Side-chain swaps in an antibody Fv designed against CopZ

The target was CopZ, a small bacterial chaperone that carries copper ions. The site comprised the loop bearing its metal-binding motif and a neighbouring acidic stretch near the C-terminus.

Target sequence: MENVVLQVQGMSCNHCVQAIEKAVGNLEGVTSVKVRLSEAEVDVAYDSTKVTVEAIKETIDDQGYDVE

Starting Fv: VH: EVQLVESGAEVKKPGASVKVSCKASGYTFTNYMMHWVRQAPGQRLEWMGWIKPNSGKAKYSQKFQDRVTITRDTSASTAYMELSSLRSEDTAIYYCARNNHNRFVKGPTSGGDALPYWGQGTLVTVSS VL: QSALTQPASVSGSPGQSITISCTGTSSDLEYSDDVSWFQQHPGKAPKLMLYDVSKRPSGVSSRFSGSKSGNTASLTISGLQAEDEADYYCSSPGDARQAVFGGGTKLTVL

All structures and changes in binding were computed predictions, not measurements. Binder residues carry the prefix H: (heavy chain) or L: (light chain), target residues carry none, and numbering is sequential along each chain. Each mutant was made from and compared with the template, the best design up to that point.

In the starting complex, H:Lys52 formed salt bridges with Asp61 and Asp66, and H:Lys57 with Glu58, Asp61 and Asp62. H:Trp50 and L:Arg97 lay against Gly64, while CDR-H3 ran along Gln9, Gly10 and Ser12.

(1) With H:P108G/L:A96S/L:Q98E, the Fv was predicted to bind more loosely. H:Pro108 had rested against Ser12, whereas glycine made a backbone hydrogen bond with Met11. L:Ser96 kept the alanine's contact with Gln63, and L:Glu98, like the glutamine, had no stable partner. Losing proline's rigidity and nonpolar surface may have outweighed the new bond.

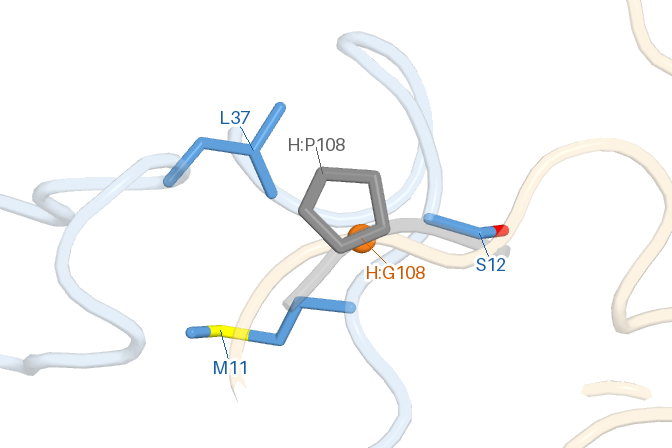
H:P108G beside Met11, Ser12 and Leu37, with the old side chain gray, the new one orange and target residues blue. Here and below, any dashes link polar atoms that lie close in one sampled model; the discussion ignores those that don't recur across predictions.

(2) The predicted outcome of H:K52R/H:K57F/H:R103K was a loss of binding. H:Arg52 preserved the lysine's salt bridges, H:Lys103 formed one with Asp66, and CDR-H3 rearranged its hydrogen bonds. H:Phe57 still touched Asp62 but could not pair with the carboxylates of Glu58, Asp61 and Asp62. Removing a positive charge from this acidic patch was a plausible cause.

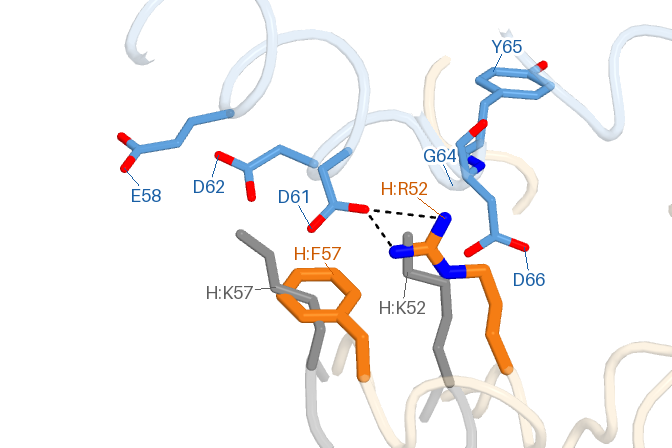
H:K52R/H:K57F with Glu58, Asp61, Asp62 and Asp66.

(3) In terms of predicted binding, H:N54H/H:T109E made the Fv superior to the template. H:His54 only grazed Asp66, as the asparagine had, and H:Glu109 brushed Gly10 as well as Ser12. These marginal contacts did not explain the gain. Both swaps were carried forward.

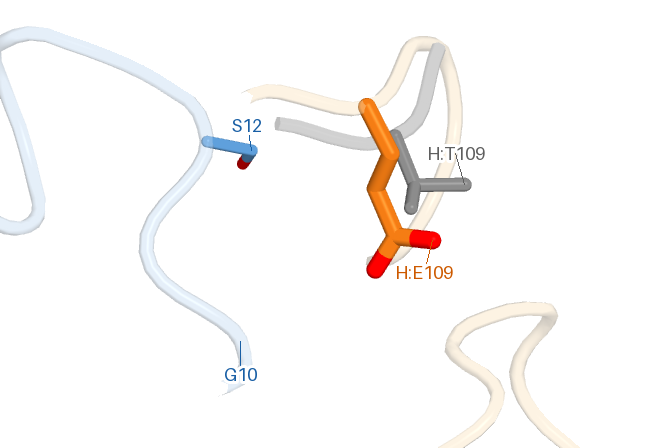
H:T109E near Gly10 and Ser12.

(4) For L:P93A/L:R97P, modelled binding deteriorated sharply relative to the template. L:Ala93 stayed against His15. L:Arg97 had hydrogen-bonded to the backbone of Gly10 and Gly64, whereas proline merely leaned on Gln63 and Tyr65, and L:Ala96 lost its contact with Gln63. Proline cannot donate hydrogen bonds, which probably made it a poor partner for this exposed backbone.

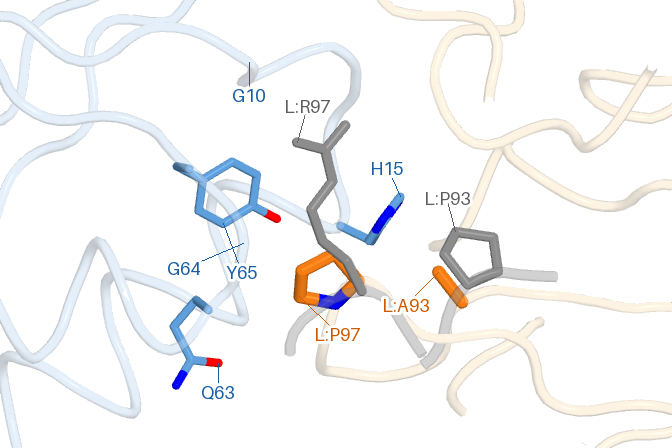
L:P93A/L:R97P with Gly10, His15, Gln63, Gly64 and Tyr65.

(5) With H:N102D/H:P108L/L:P93L, the Fv was predicted to bind more tightly. In the template H:Pro108 lay against Leu37 and Ser38; leucine reached Cys13 and Leu37, a suitably hydrophobic pair. L:Leu93 kept the His15 contact, and H:Asp102, like the asparagine, had no lasting partner. Next to it, H:Arg103 gained a hydrogen bond to Gln9, a backbone hydrogen bond with Gly10 and a salt bridge with Asp66, while H:His101 and L:Arg97 lost their bonds to Gly10. Both the packing and the arginine network may have helped. This mutant became the template.

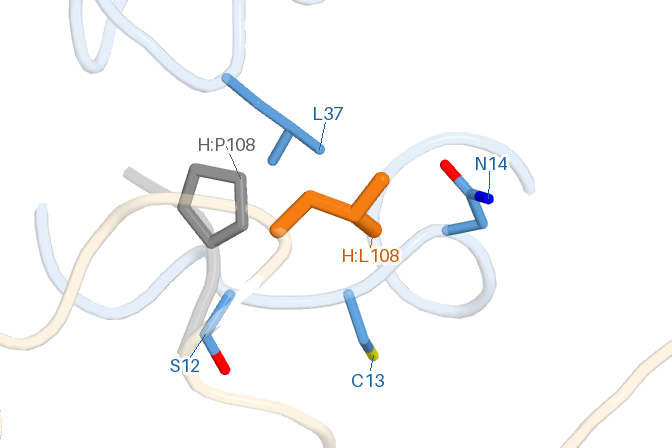
H:P108L with Ser12, Cys13, Asn14 and Leu37, the old binder laid onto the new pose.

(6) The computed outcome of H:S110E/L:L93P was a loss of binding. H:Glu110 gave up the serine's faint contact with Ser12, and the restored L:Pro93 only skimmed His15. The H:Arg103 network also came apart as H:His101 and L:Arg97 bonded to Gly10 again, suggesting that part of the cost was indirect.

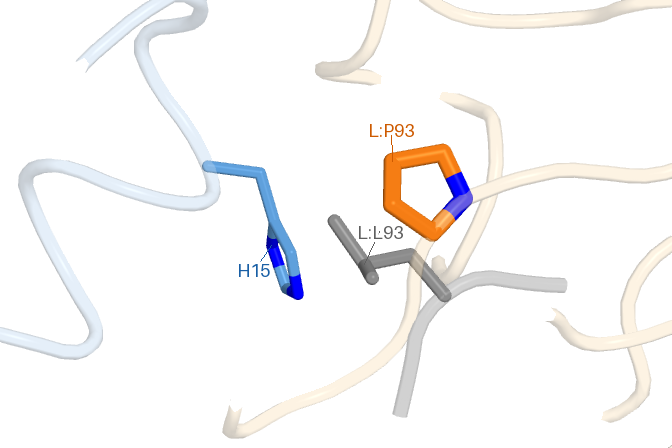
L:L93P beside His15.

(7) In terms of predicted binding, H:R103G/H:V105E left the Fv far inferior to the template. Glycine lost the arginine's bonds to Gln9, Gly10 and Asp66. H:Val105 had fitted against Gly10 and Ser12 and paired its backbone with Gly10 and Met11, but glutamate held no stable contact. Either swap could have loosened CDR-H3 from the metal-binding loop.

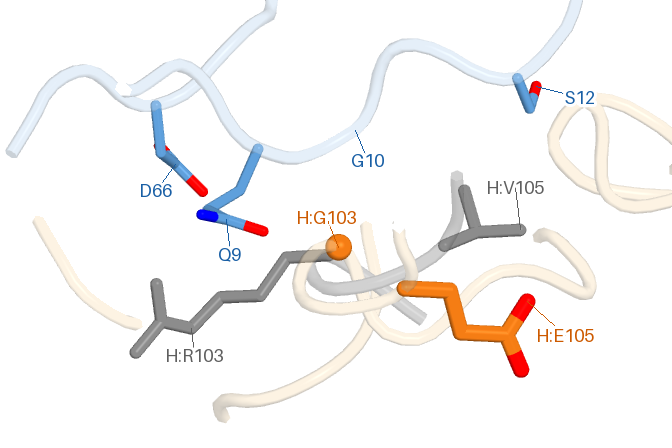
H:R103G/H:V105E with Gln9, Gly10, Ser12 and Asp66.

(8) For H:F104L/H:L108Y, modelled binding fell steeply. H:Leu104 lost the phenylalanine's contact with Gln9. H:Tyr108 kept Leu37 but exchanged Cys13 for Ser12, to whose backbone it hydrogen-bonded. New hydrogen bonds formed elsewhere with Gly10 and Ser12, yet the H:Arg103 network disappeared. The altered side-chain shapes may have reseated CDR-H3 less favourably.

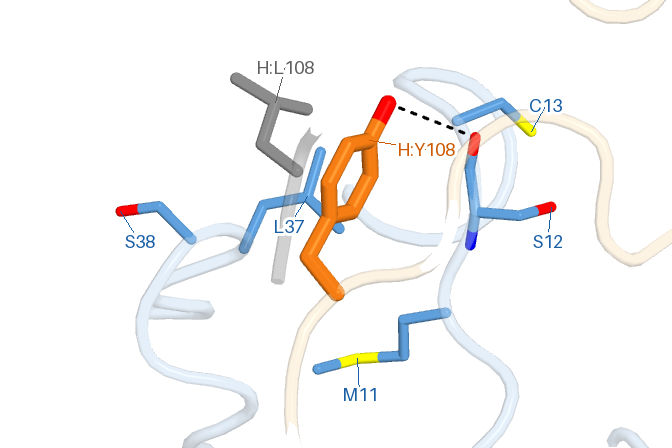
H:L108Y with Ser12, Cys13 and Leu37, the old binder laid onto the new pose.

(9) With H:W50Q/H:K52H, the Fv was predicted to bind far more loosely. H:Trp50 had covered Gly64, and H:Lys52 had bridged Asp61 and Asp66 while hydrogen-bonding to the backbone of Asp61 and Tyr65. The mutant could not be placed reliably, so its contacts were unknown. Glutamine lacks the broad ring and histidine is shorter than lysine and mostly neutral, so either swap could have removed an anchor.

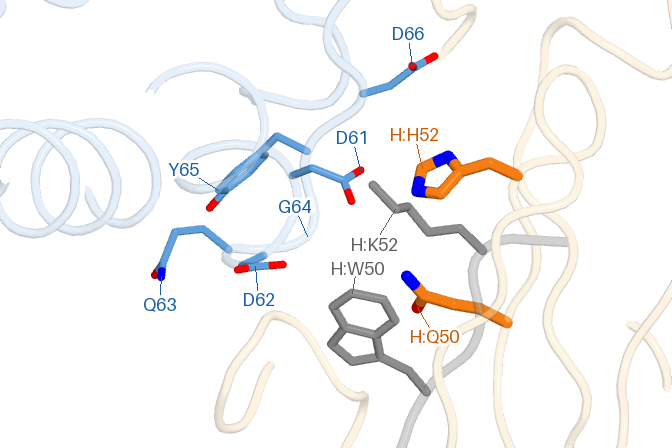
H:W50Q/H:K52H with the target stretch from Asp61 to Asp66.

(10) The predicted outcome of H:R103Y/H:F104L was a large loss of binding. Tyrosine only brushed the arginine's former partners, and H:Leu104 met Asp66 instead of Gln9. H:Lys52 lost its bridge to Asp66, and the contacts of H:Leu108 with Cys13 and L:Leu93 with His15 lapsed. New bonds from H:Glu109 and L:Arg97 apparently could not make up for these losses.

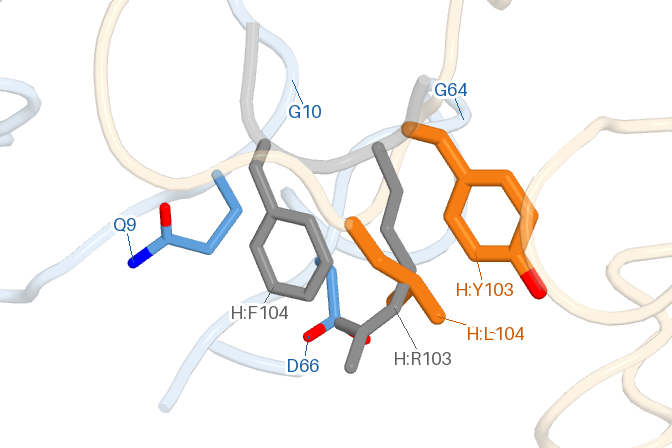
H:R103Y/H:F104L with Gln9, Gly10, Gly64 and Asp66.

(11) In terms of computed binding, H:R103P/L:L93P made the Fv much worse than the template. H:Pro103 had no persistent contact, and L:Pro93 scarcely reached His15. Proline offers neither arginine's charge nor a backbone NH. Mutant 6 shared L:L93P and suffered less, which suggested, without proving, an added cost from H:R103P.

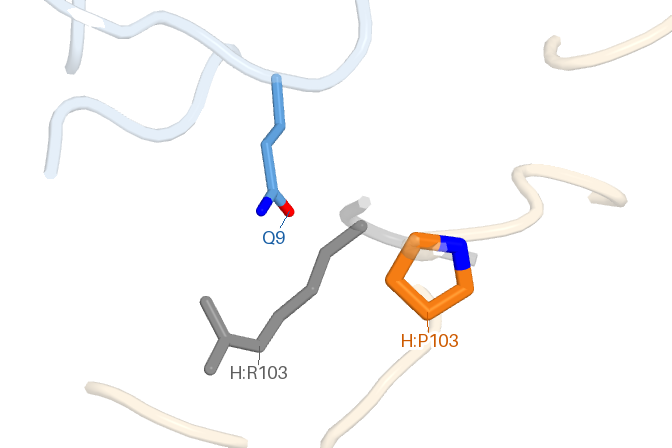
H:R103P near Gln9, the old binder laid onto the new pose.

(12) For H:K57R/H:L108E/L:D34T, predicted binding deteriorated greatly. H:Arg57 kept the salt bridges to Glu58 and Asp62 and added Asp61, while H:Lys59 paired with Asp62. However, H:Glu108 only grazed Cys13 and Leu37, and L:Thr34 lost the aspartate's faint contacts with Cys13 and His15. Placing a charge at the hydrophobic patch seemed the likeliest cause, though it was not isolated.

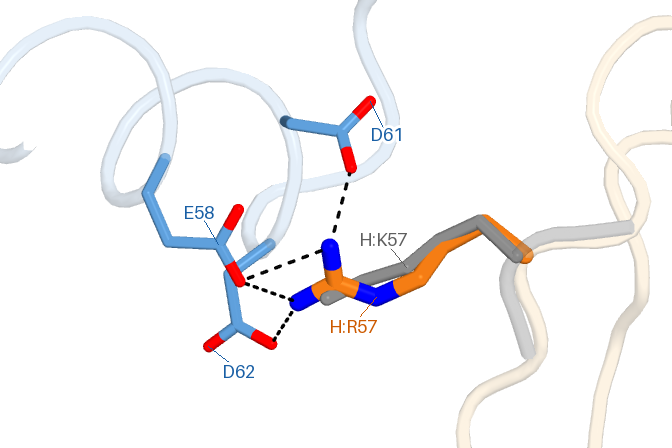
H:K57R with Glu58, Asp61 and Asp62.

(13) With H:K52G/L:S32N, the Fv was expected to bind far more loosely. Glycine removed the side chain that had linked Asp61, Tyr65 and Asp66, whereas L:Ser32 had merely skirted His15. No dependable pose emerged. Together with mutant 9, this suggested that H:Lys52 helped to orient the Fv.

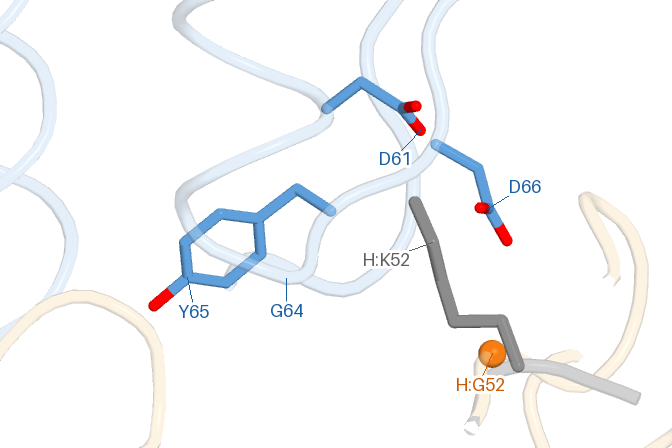
H:K52G with Asp61, Gly64, Tyr65 and Asp66, the mutant laid onto the template's pose.

(14) The modelled outcome of H:R103P/L:A96G was a large loss of binding. Proline retained only a glancing contact with Gln9, which H:Phe104 also left. L:Gly96 traded the alanine's packing against Gln63 for a hydrogen bond through its own backbone. Added contacts with Ser12 and Asp62 did not appear to compensate for the missing arginine network.

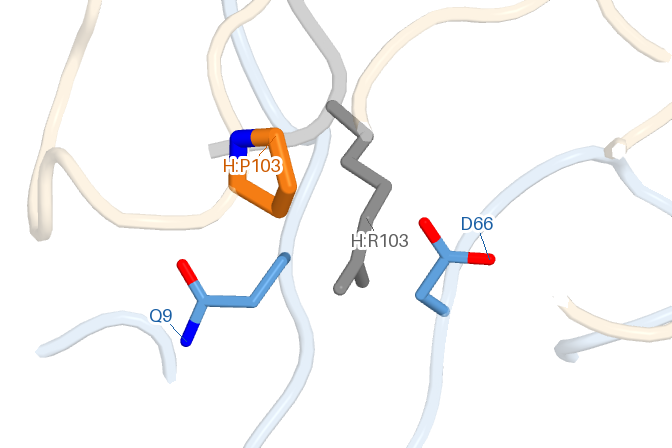
H:R103P with Gln9 and Asp66.

(15) In terms of predicted binding, H:K59N/H:G111E made the Fv inferior to the template. H:Asn59, like the lysine, hardly engaged Asp62. The backbone of H:Gly111 had hydrogen-bonded with Ser12; glutamate lost that bonding, and H:Leu108 slipped off Cys13. A side chain here may have prevented the close approach that glycine allowed.

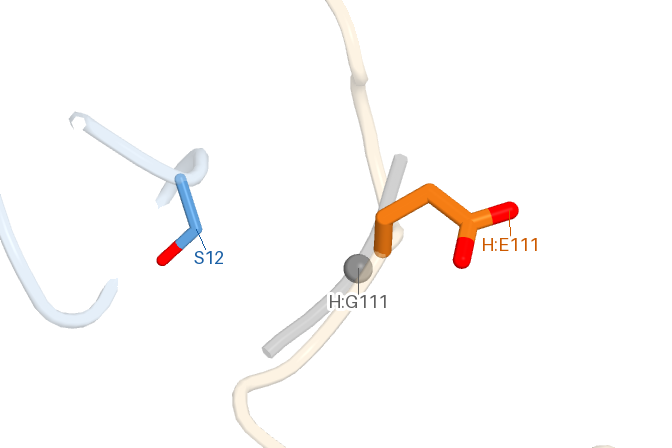
H:G111E beside Ser12.

(16) For L:L93F/L:G94A, predicted binding improved relative to the template. L:Leu93 had rested on His15 and L:Gly94 had only brushed it, whereas both new residues hydrogen-bonded to it through their backbones. L:Asp95 also settled against Ala19. The gain may therefore have come from a better-seated CDR-L3 rather than from the aromatic ring directly. Both swaps were kept.

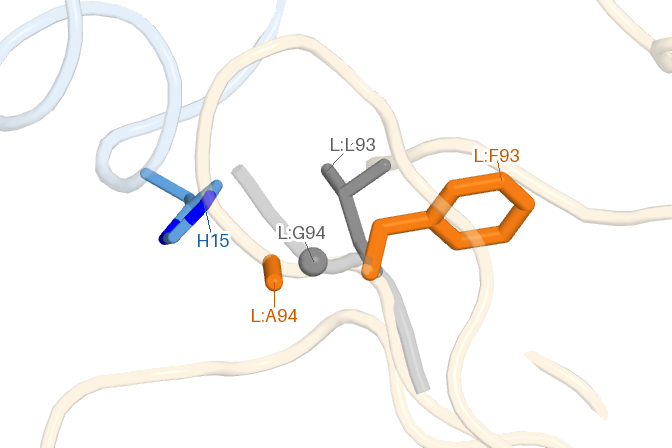
L:L93F/L:G94A beside His15.

Mutant 16 was the best design overall, differing from the start by H:N54H/H:N102D/H:P108L/H:T109E/L:P93F/L:G94A. It was predicted to bind far better than the starting Fv, with a confidently modelled interface.

Final Fv: VH: EVQLVESGAEVKKPGASVKVSCKASGYTFTNYMMHWVRQAPGQRLEWMGWIKPHSGKAKYSQKFQDRVTITRDTSASTAYMELSSLRSEDTAIYYCARNNHDRFVKGLESGGDALPYWGQGTLVTVSS VL: QSALTQPASVSGSPGQSITISCTGTSSDLEYSDDVSWFQQHPGKAPKLMLYDVSKRPSGVSSRFSGSKSGNTASLTISGLQAEDEADYYCSSFADARQAVFGGGTKLTVL

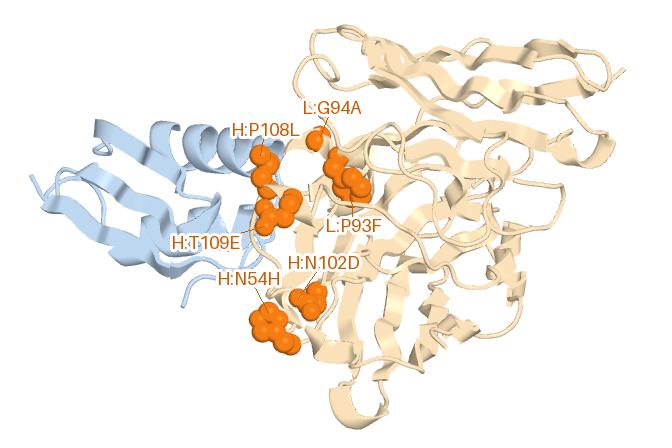
The whole final complex, with CopZ pale blue, the Fv pale orange and side chains that differ from the start as orange spheres.

Because every mutant combined swaps, the preferences at single positions remained inferences. At the acidic stretch, the predictions favoured long, positive side chains: H:Lys52 between Asp61 and Asp66, H:Lys57 at Asp61 and Asp62, and H:Arg103 linking Asp66 to Gln9 and Gly10. Around Gly64 they favoured the flat ring of H:Trp50 and the hydrogen-bond donor L:Arg97. Along the metal-binding loop they favoured aromatic H:Phe104, compact nonpolar H:Val105, aliphatic H:Leu108 against Cys13 and Leu37, and the bare backbone of H:Gly111 at Ser12. In CDR-L3, the preferred arrangement presented the backbone of L:Phe93 and L:Ala94 to His15 and paired L:Asp95 with Lys22. The predictions disfavoured mutants that removed the positive anchors, put proline in place of H:Arg103 or L:Arg97, or replaced H:Val105, H:Leu108 or H:Gly111 with glutamate.